# Design review: a minibinder against an ArsR family transcriptional regulator from Bacteroidota

Target sequence: MTDTNMELRSIEKATSAIADKYRLSILMQLAKQETMTSSDVQELTGLSQPCVSHHVKQLTDSGLVEAQKEGRNLFLRLNKPALQELGEFLKNLG

Starting binder sequence: SPEEREMHFVVRFFKVVNLGVRALRPRRLTQARVDSFLAELDELERAAAERLGGVDPEAVARLRAAMRRLRRRIERARRRAPA

Computed backbone of the complex, before any changes:
């Protein structure tokens, strides 16, 4: 019961984050190229930097994307375990 | 384009799953949320049946199975709701 309730909150955040064309595009591109910077996201989406920051924050807050600072750059990567957990939820709903 | 339609379908699928999960959270289950979820689920199943050119049939089948399981869980929760 308690684990299921916490799982539902996590799944709610993840599904909300995926349910946007820009964020889905970012996730799909990260599946292809391992990492992206904020500039890569801006180039992919055509969005202004404040909009990019908003979408990146939604993705990192959801747990689906991790941001790692390396030197002057912020690199984004998929959180593959989190995506696997979402997949297991969808397969086992109940 | 086919890619845009496929993308739109995936976005809609996750919107429907999000709506269902929100309905299952404590103190969030209302008749309005259940009705909204069931209506969106029916529409999504209709869209899946109309053929999605670039969508993998196995992936579609798995998504439909997930949708059926979520529907069942919401209907079960509705039956347990206080009168």
């Amino acid at each position: 019961m308690t684990d299921t309730n916490m799982e539902l909150r996590s799944i709610e955040k993840a599904t909300s984050a995926i349910a946007d064309k820009y964020r889905l595009s970012i996730l799909m591109q990260l599946a292809k190229q391992e990492t992206m910077t904020s500039s890569d996201v801006q180039e992919l989406t055509g969005l202004s930097q404040p909009c990019v920051s908003h979408h990146v924050k939604q993705l990192t807050d959801s747990g689906l994307v991790e941001a790692q600072k390396e030197g002057r750059n912020l690199f984004l990567r998929l959180n593959k375990p989190a995506l696997q957990e979402l997949g297991e939820f969808l397969k086992n709903l109940g | 384009s086919p890619e845009e339609r496929e993308m739109h379908f995936v976005v809609r699928f996750f919107k429907v799953v999000n709506l269902g999960v929100r309905a299952l959270r404590p103190r969030r289950l209302t008749q309005a949320r259940v009705d909204s979820f069931l209506a969106e689920l029916d529409e999504l199943e209709r869209a899946a049946a109309e053929r999605l050119g670039g969508v993998d049939p196995e992936a579609v089948a798995r998504l439909r199975a997930a949708m059926r399981r979520l529907r069942r869980r919401i209907e079960r929760a509705r039956r347990r709701a206080p009168a």

All structures and effects on binding described here were computed, and would need to be confirmed by experiment.

## 1. Met7 to Phe and Asn18 to Phe

Changing binder Met7 and Asn18 to Phe, both in helix 1, gave a candidate predicted to bind far more weakly than the starting design, which remained the baseline. Met7 had rested against target Leu24 and Met28. Asn18 had lain against target Thr15 and Ser16, hydrogen-bonding to Thr15 and the Glu12 backbone. A phenyl ring cannot make those bonds, but the candidate could not be placed reliably, and the effects of the substitutions were not separated.

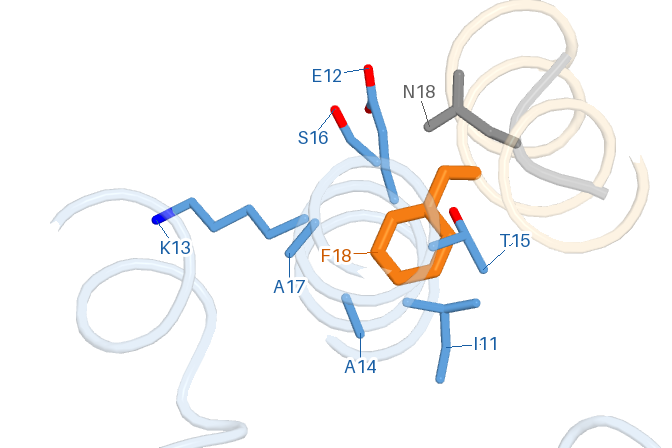
Binder Asn18 to Phe is overlaid on the earlier pose, with the old side chain gray, the new one orange and target residues, including Glu12, Thr15 and Ser16, blue. Each close-up shows one of several predicted models, with close polar atoms joined by dashes; the discussion ignores those that don't recur across predictions.

## 2. Asn18 to Phe and Arg73 to Thr

Asn18 to Phe, paired with Arg73 to Thr in binder helix 3, underperformed the baseline by a wide margin in silico. Arg73 had touched target Gly94; the new contacts were unknown because no dependable binding mode emerged. The substitution shared with candidate 1 suggested that position 18 needed a compact, hydrogen-bonding side chain, although Phe18 was never tested alone.

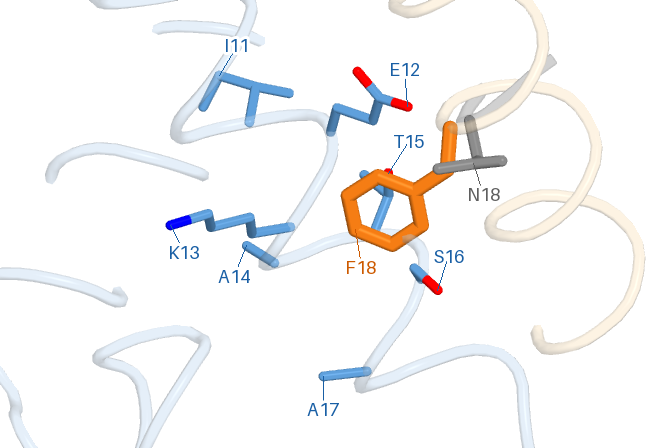
Binder Asn18 to Phe is superimposed on the earlier pose beside target Glu12, Thr15 and Ser16.

## 3. Arg25 to Asn

Substituting Arg25 to Asn in a binder loop left predicted binding about the same, and the baseline was kept. Arg25 had formed a salt bridge with target Glu12 while sitting near the like charge of target Arg9. Asn25 made no lasting contact, but binder Arg28 picked up a salt bridge to Glu12, which may have compensated.

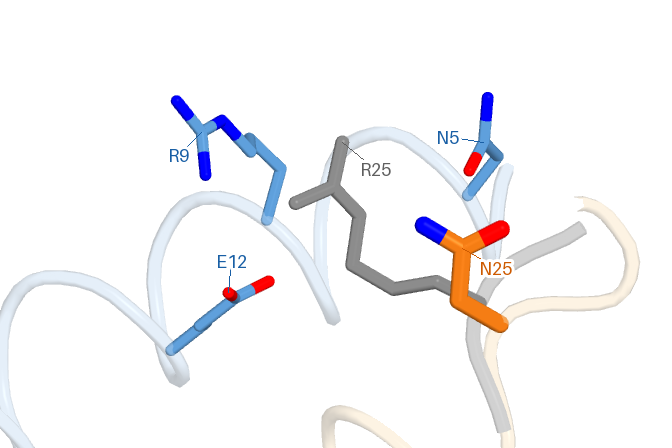
Binder Arg25 to Asn is shown with target Asn5, Arg9 and Glu12.

## 4. Arg73 to His

With Arg73 changed to His in helix 3, the binder was predicted to bind more weakly than the baseline. Arginine had lain against target Gly94, which the shorter histidine only grazed. Binder Arg69 also lost its hydrogen bond to the target Leu93 backbone, so the reach of Arg73 may have helped seat this helix against the end of the target chain.

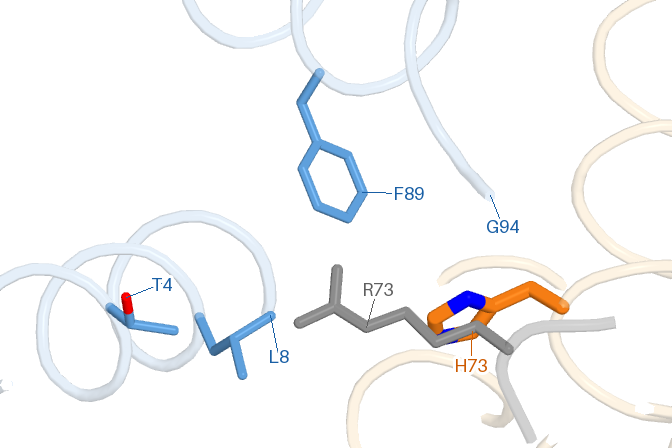
Binder Arg73 to His appears with target Thr4, Leu8, Phe89 and Gly94.

## 5. Phe13 to Val

The candidate carrying Phe13 to Val in helix 1 roughly matched the baseline in silico and was not adopted. The aromatic ring had touched target Leu90, whereas valine made no consistent contact. That interaction appeared dispensable, perhaps because binder Phe14 and Val17 also covered Leu90.

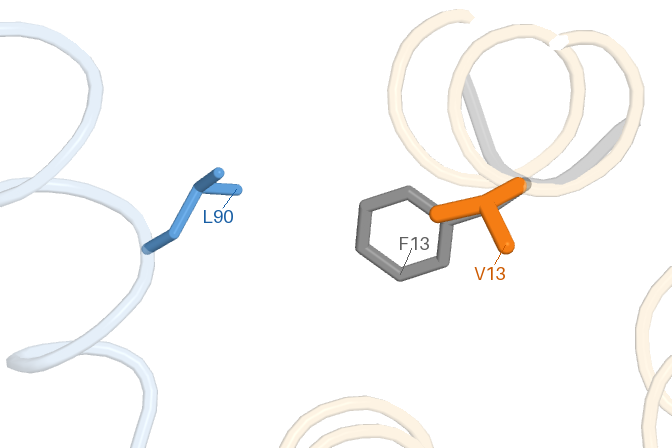
Binder Phe13 to Val is drawn beside target Leu90.

## 6. Phe14 to Asn and Leu70 to Trp

Together, Phe14 to Asn in binder helix 1 and Leu70 to Trp in helix 3 produced much weaker predicted binding than the baseline. Phe14 had nestled among target Thr15, Ile18, Ala19 and Leu90, and binder Leu70 had met target Leu93. The new complex was too uncertain to interpret. A small amide may have left a hydrophobic patch uncovered, the bulky indole may have crowded its site, or both.

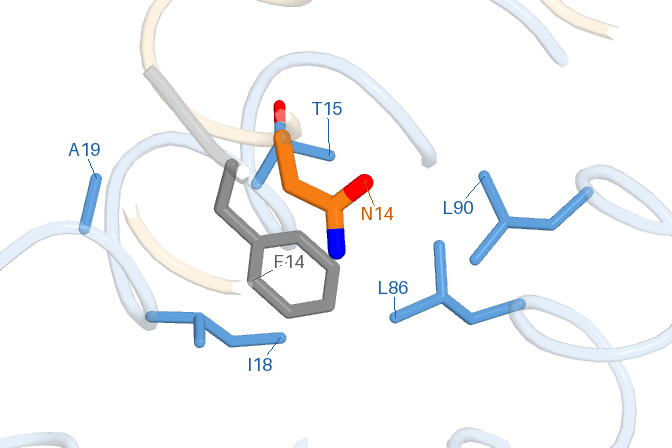
Binder Phe14 to Asn is laid over the earlier pose among target Thr15, Ile18, Ala19, Leu86 and Leu90.

## 7. Met7 to His and Gly53 to Ser

Combining Met7 to His in binder helix 1 with Gly53 to Ser in a loop outperformed the baseline in silico, and both substitutions were carried forward. Methionine had offered nonpolar contact with target Leu24 and Met28. Histidine lay against target Lys21 and Leu24 and hydrogen-bonded to Ser25 and the Lys21 backbone, as its flat ring with polar nitrogens allows.

Elsewhere, binder Arg76 gained a hydrogen bond to the target Gly94 backbone, while binder Arg69 lost its bond to target Leu93 and binder Arg73 left Gly94. Position 53 engaged the target neither before nor after, making His7 the likelier cause, though this candidate alone could not establish that.

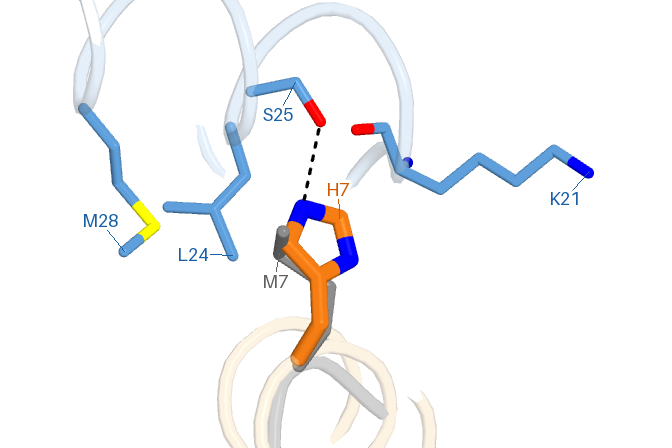
Binder Met7 to His is shown with target Lys21, Leu24, Ser25 and Met28.

## 8. Lys15 to Trp

Lys15 to Trp in binder helix 1 made little difference to predicted binding, so lysine stayed. Lys15 had leaned on target Ala19, which tryptophan hardly reached despite its size, and binder Arg76 lost its hydrogen bond to the target Gly94 backbone. The added aromatic surface apparently found little to cover.

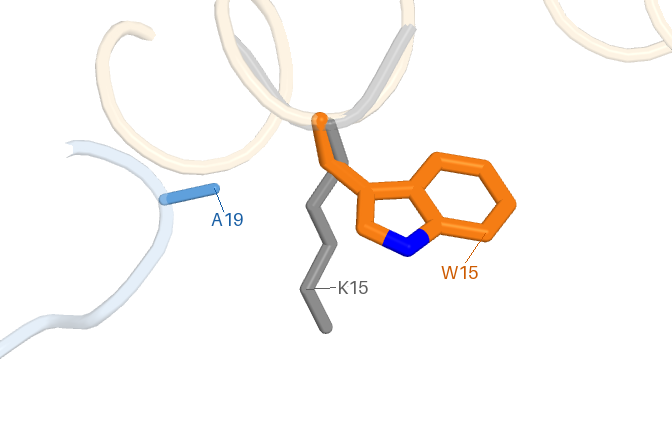
Binder Lys15 to Trp is pictured next to target Ala19.

## 9. Lys15 to Leu and Val21 to Leu

A candidate with Lys15 to Leu and Val21 to Leu, both in helix 1, greatly underperformed the baseline in silico. Lys15 had touched target Ala19, and binder Val21 had fitted among target Leu8, Ile11, Glu12 and Phe89. No trustworthy arrangement was found for the new complex. Since position 15 had tolerated tryptophan, crowding at the more enclosed position 21 was a plausible but untested explanation.

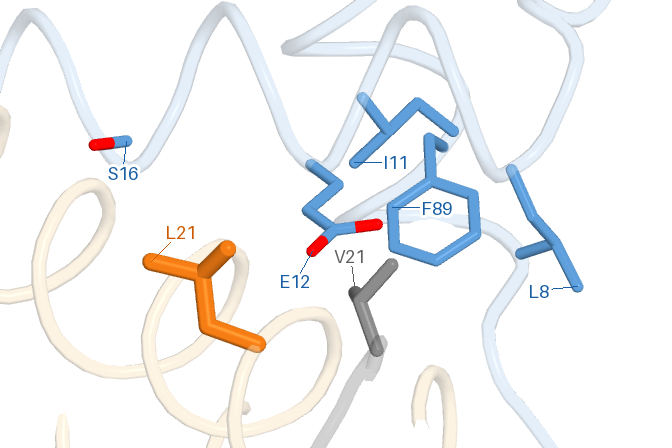
Binder Val21 to Leu is overlaid on the earlier pose near target Leu8, Ile11, Glu12 and Phe89.

## 10. His7 to Asp

Changing binder His7 to Asp in helix 1 weakened predicted binding relative to the baseline. The hydrogen bonds to target Ser25 and the Lys21 backbone disappeared, leaving only a glancing contact with Leu24. Polarity alone seemed insufficient: aspartate lacks the reach and flat surface of histidine, and it formed no salt bridge with target Lys21.

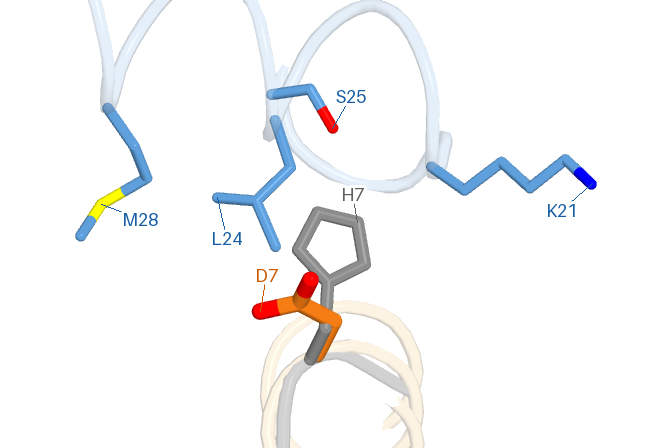
Binder His7 to Asp appears with target Lys21, Leu24, Ser25 and Met28.

## 11. Ala23 to Leu

With Ala23 changed to Leu in helix 1, the binder was predicted to bind more tightly and became the new baseline. Neither side chain made sustained contact with the target, so the contacts did not explain the gain. Leucine might have improved the binder's own packing.

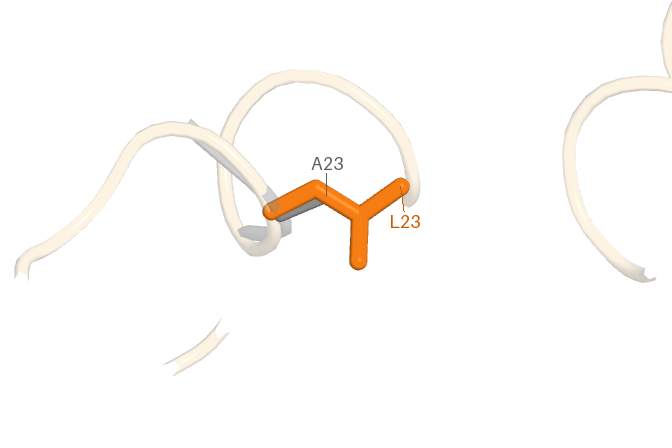
Binder Ala23 to Leu is shown with no target residue close enough to draw.

## 12. Lys15 to Asn

Lys15 to Asn in binder helix 1 performed on a par with the baseline in silico and was not retained. Contact with target Ala19 became marginal, as it had with tryptophan. The similar results from such different side chains suggested that this position contributed little.

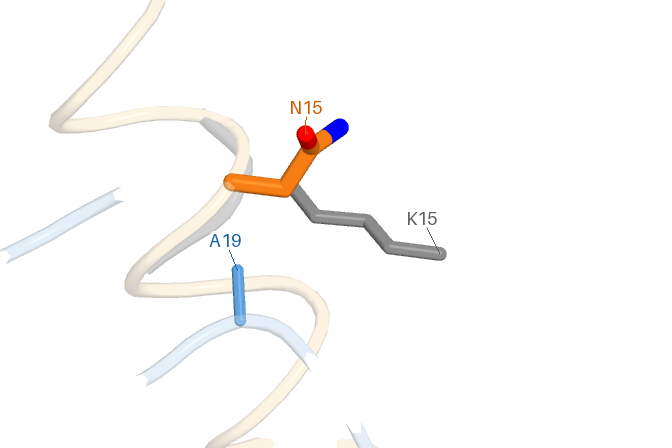
Binder Lys15 to Asn is drawn beside target Ala19.

## 13. His7 to Met

Returning binder His7 to Met in helix 1 gave a candidate that underperformed the baseline in silico. Methionine touched target Leu24, Ser25 and Met28 but did not replace the hydrogen bonds to Ser25 and the Lys21 backbone. Because binder Ser53 stayed in place, this comparison isolated the benefit of histidine, which probably came from combining those bonds with close packing.

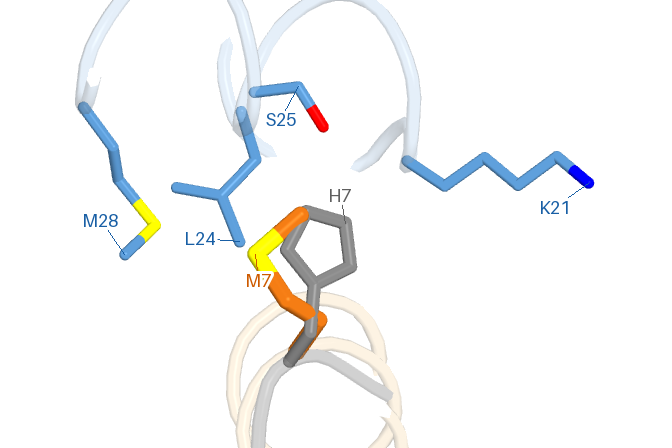
Binder His7 to Met is seen among target Lys21, Leu24, Ser25 and Met28.

## 14. Ile74 to Phe

Ile74 to Phe in binder helix 3 led to tighter predicted binding and was incorporated into the baseline. Neither residue engaged the target consistently. Elsewhere, binder Phe14 regained contact with target Leu90 and binder Arg69 met target Gly94, while binder Arg25 lost contact with target Arg9. The larger side chain may have acted indirectly, by adjusting how the binder's helices sat together.

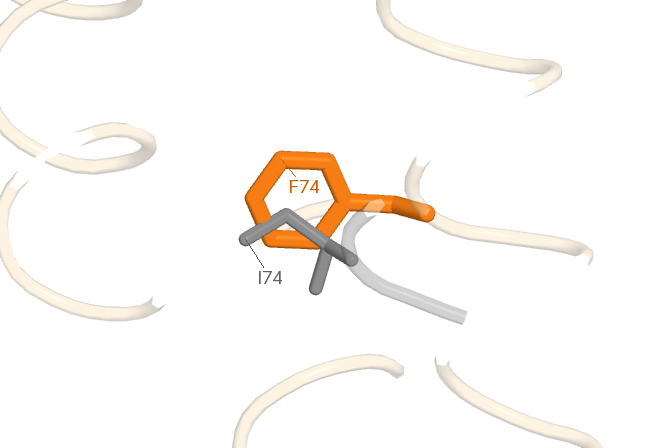
Binder Ile74 to Phe appears with no target residue within drawing range.

## 15. Ala39 to Arg

Ala39 to Arg in binder helix 2 left predicted binding essentially unchanged, and alanine was kept. Neither residue had a persistent partner on the target, so the added length and positive charge probably had nothing there to act on.

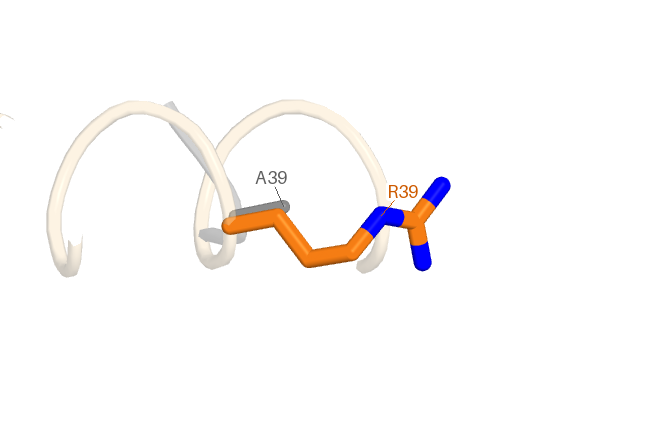
Binder Ala39 to Arg is pictured with no target residue near enough to include.

## 16. Arg51 to Asp and Glu58 to Asp

The candidate pairing Arg51 to Asp in binder helix 2 with Glu58 to Asp in helix 3 came out about level with the baseline in silico, and neither substitution was carried forward. Both positions stayed off the interface, which may be why even a charge reversal at position 51 was tolerated in this combination.

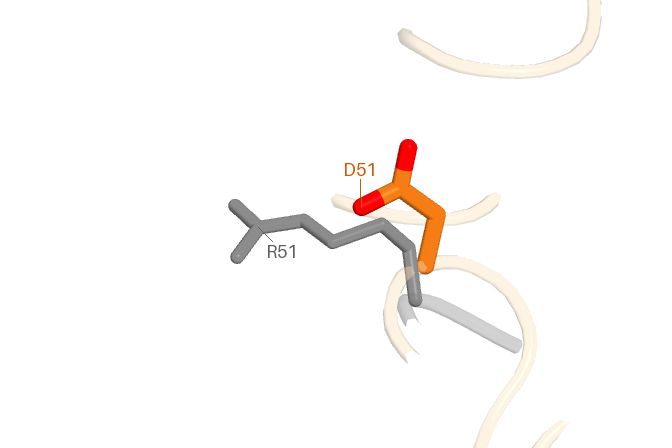
Binder Arg51 to Asp is shown without target residues, none being close enough to draw.

## 17. Leu70 to Gln

After Leu70 was changed to Gln in helix 3, the binder was predicted to bind much more weakly than the baseline. Leucine had pressed against target Leu93, whereas glutamine hydrogen-bonded to that residue's backbone. The bond apparently could not make up for the lost hydrophobic packing.

Contacts also shifted across the interface. Binder Phe13 met target Leu90 and binder Leu24 met target Leu8, while binder Val11 left target Lys21 and binder Lys15 left target Ala19. Binder Arg69 traded its hydrogen bond to the target Leu90 backbone for one to the Gly94 backbone. Such widespread changes suggested that Leu70 had helped position the binder as a whole.

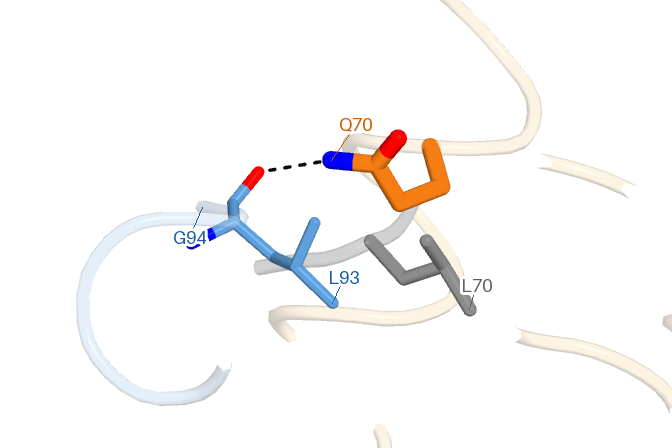
Binder Leu70 to Gln is drawn with target Leu93 and Gly94.

## 18. Phe14 to His

Phe14 to His in binder helix 1 sharply underperformed the baseline in silico. Phenylalanine had covered target Thr15, Ile18, Ala19 and Leu90; with histidine, the binder's placement was too doubtful for contacts to be assigned. This largely nonpolar patch seemed to need a hydrophobic side chain, for which a smaller, polar ring was a poor stand-in. The result made it more plausible that Phe14 to Asn had contributed to the decline in candidate 6.

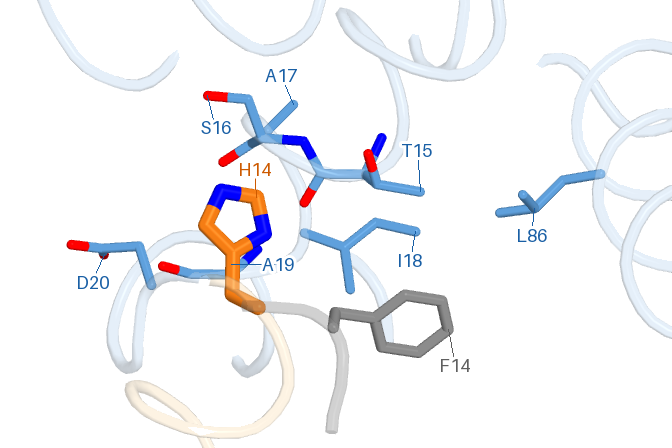
Binder Phe14 to His is superimposed on the earlier pose near target Thr15, Ile18, Ala19 and Leu86.

## 19. Val21 to Ala

Changing binder Val21 to Ala in helix 1 yielded a candidate predicted to bind more weakly, so valine was retained. Valine had sat among target Leu8, Ile11, Glu12 and Phe89, but alanine only brushed the first three and no longer reached Phe89. Binder Arg25 came to rest on target Leu8, and binder Val11 lost contact with target Lys21. Alanine probably underfilled a site that leucine may have overfilled in candidate 9, although that substitution was not tested alone.

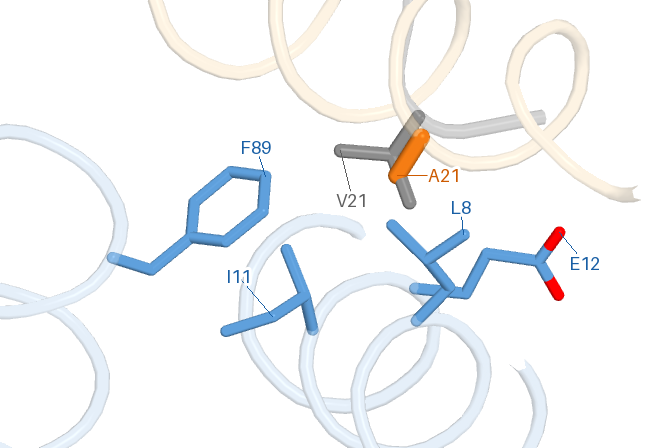
Binder Val21 to Ala appears among target Leu8, Ile11, Glu12 and Phe89.

## The final design

Candidate 14 was the best overall and was predicted to bind far more tightly than the starting design, with a confidently modelled interface. It carried Met7 to His, Ala23 to Leu, Gly53 to Ser and Ile74 to Phe. Of the new residues, only His7 engaged the target directly.

Final binder sequence: SPEEREHHFVVRFFKVVNLGVRLLRPRRLTQARVDSFLAELDELERAAAERLSGVDPEAVARLRAAMRRLRRRFERARRRAPA

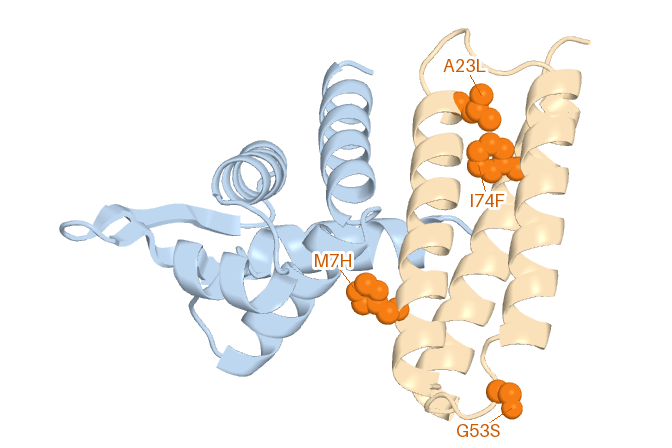
The whole final complex is shown with the target pale blue, the binder pale orange and the side chains that differ from the start as orange spheres.

## What this target wants from a binder

The predictions favored an interface carried mainly by binder helix 1. They preferred histidine at position 7, hydrogen-bonding to target Ser25 and the Lys21 backbone; a large hydrophobic ring at position 14, against target Thr15, Ile18, Ala19 and Leu90; and a valine-sized nonpolar side chain at position 21, beside target Leu8, Ile11 and Phe89. Position 18 appeared to suit a small amide bonding to target Thr15 and the Glu12 backbone, though that evidence came only from paired substitutions. Binder Val10, Val11 and Val17 added packing and Arg22 formed a salt bridge with target Glu12, but none of these was varied.

On binder helix 3, the predictions favored leucine at position 70 against target Leu93 and the long side chain of arginine at position 73, with binder Arg69 and Arg76 bonding to the backbone at the end of the target chain. Larger hydrophobic residues at binder positions 23 and 74 also helped, probably indirectly. Binder positions 13, 15, 25, 39, 51 and 58 tolerated substitutions without a predicted gain.

The computed results argued against polar residues at binder positions 14 and 70, aspartate or methionine at 7, alanine at 21 and histidine at 73. Extra bulk at positions 18, 21 and 70 also looked risky, although each was tried only alongside another substitution.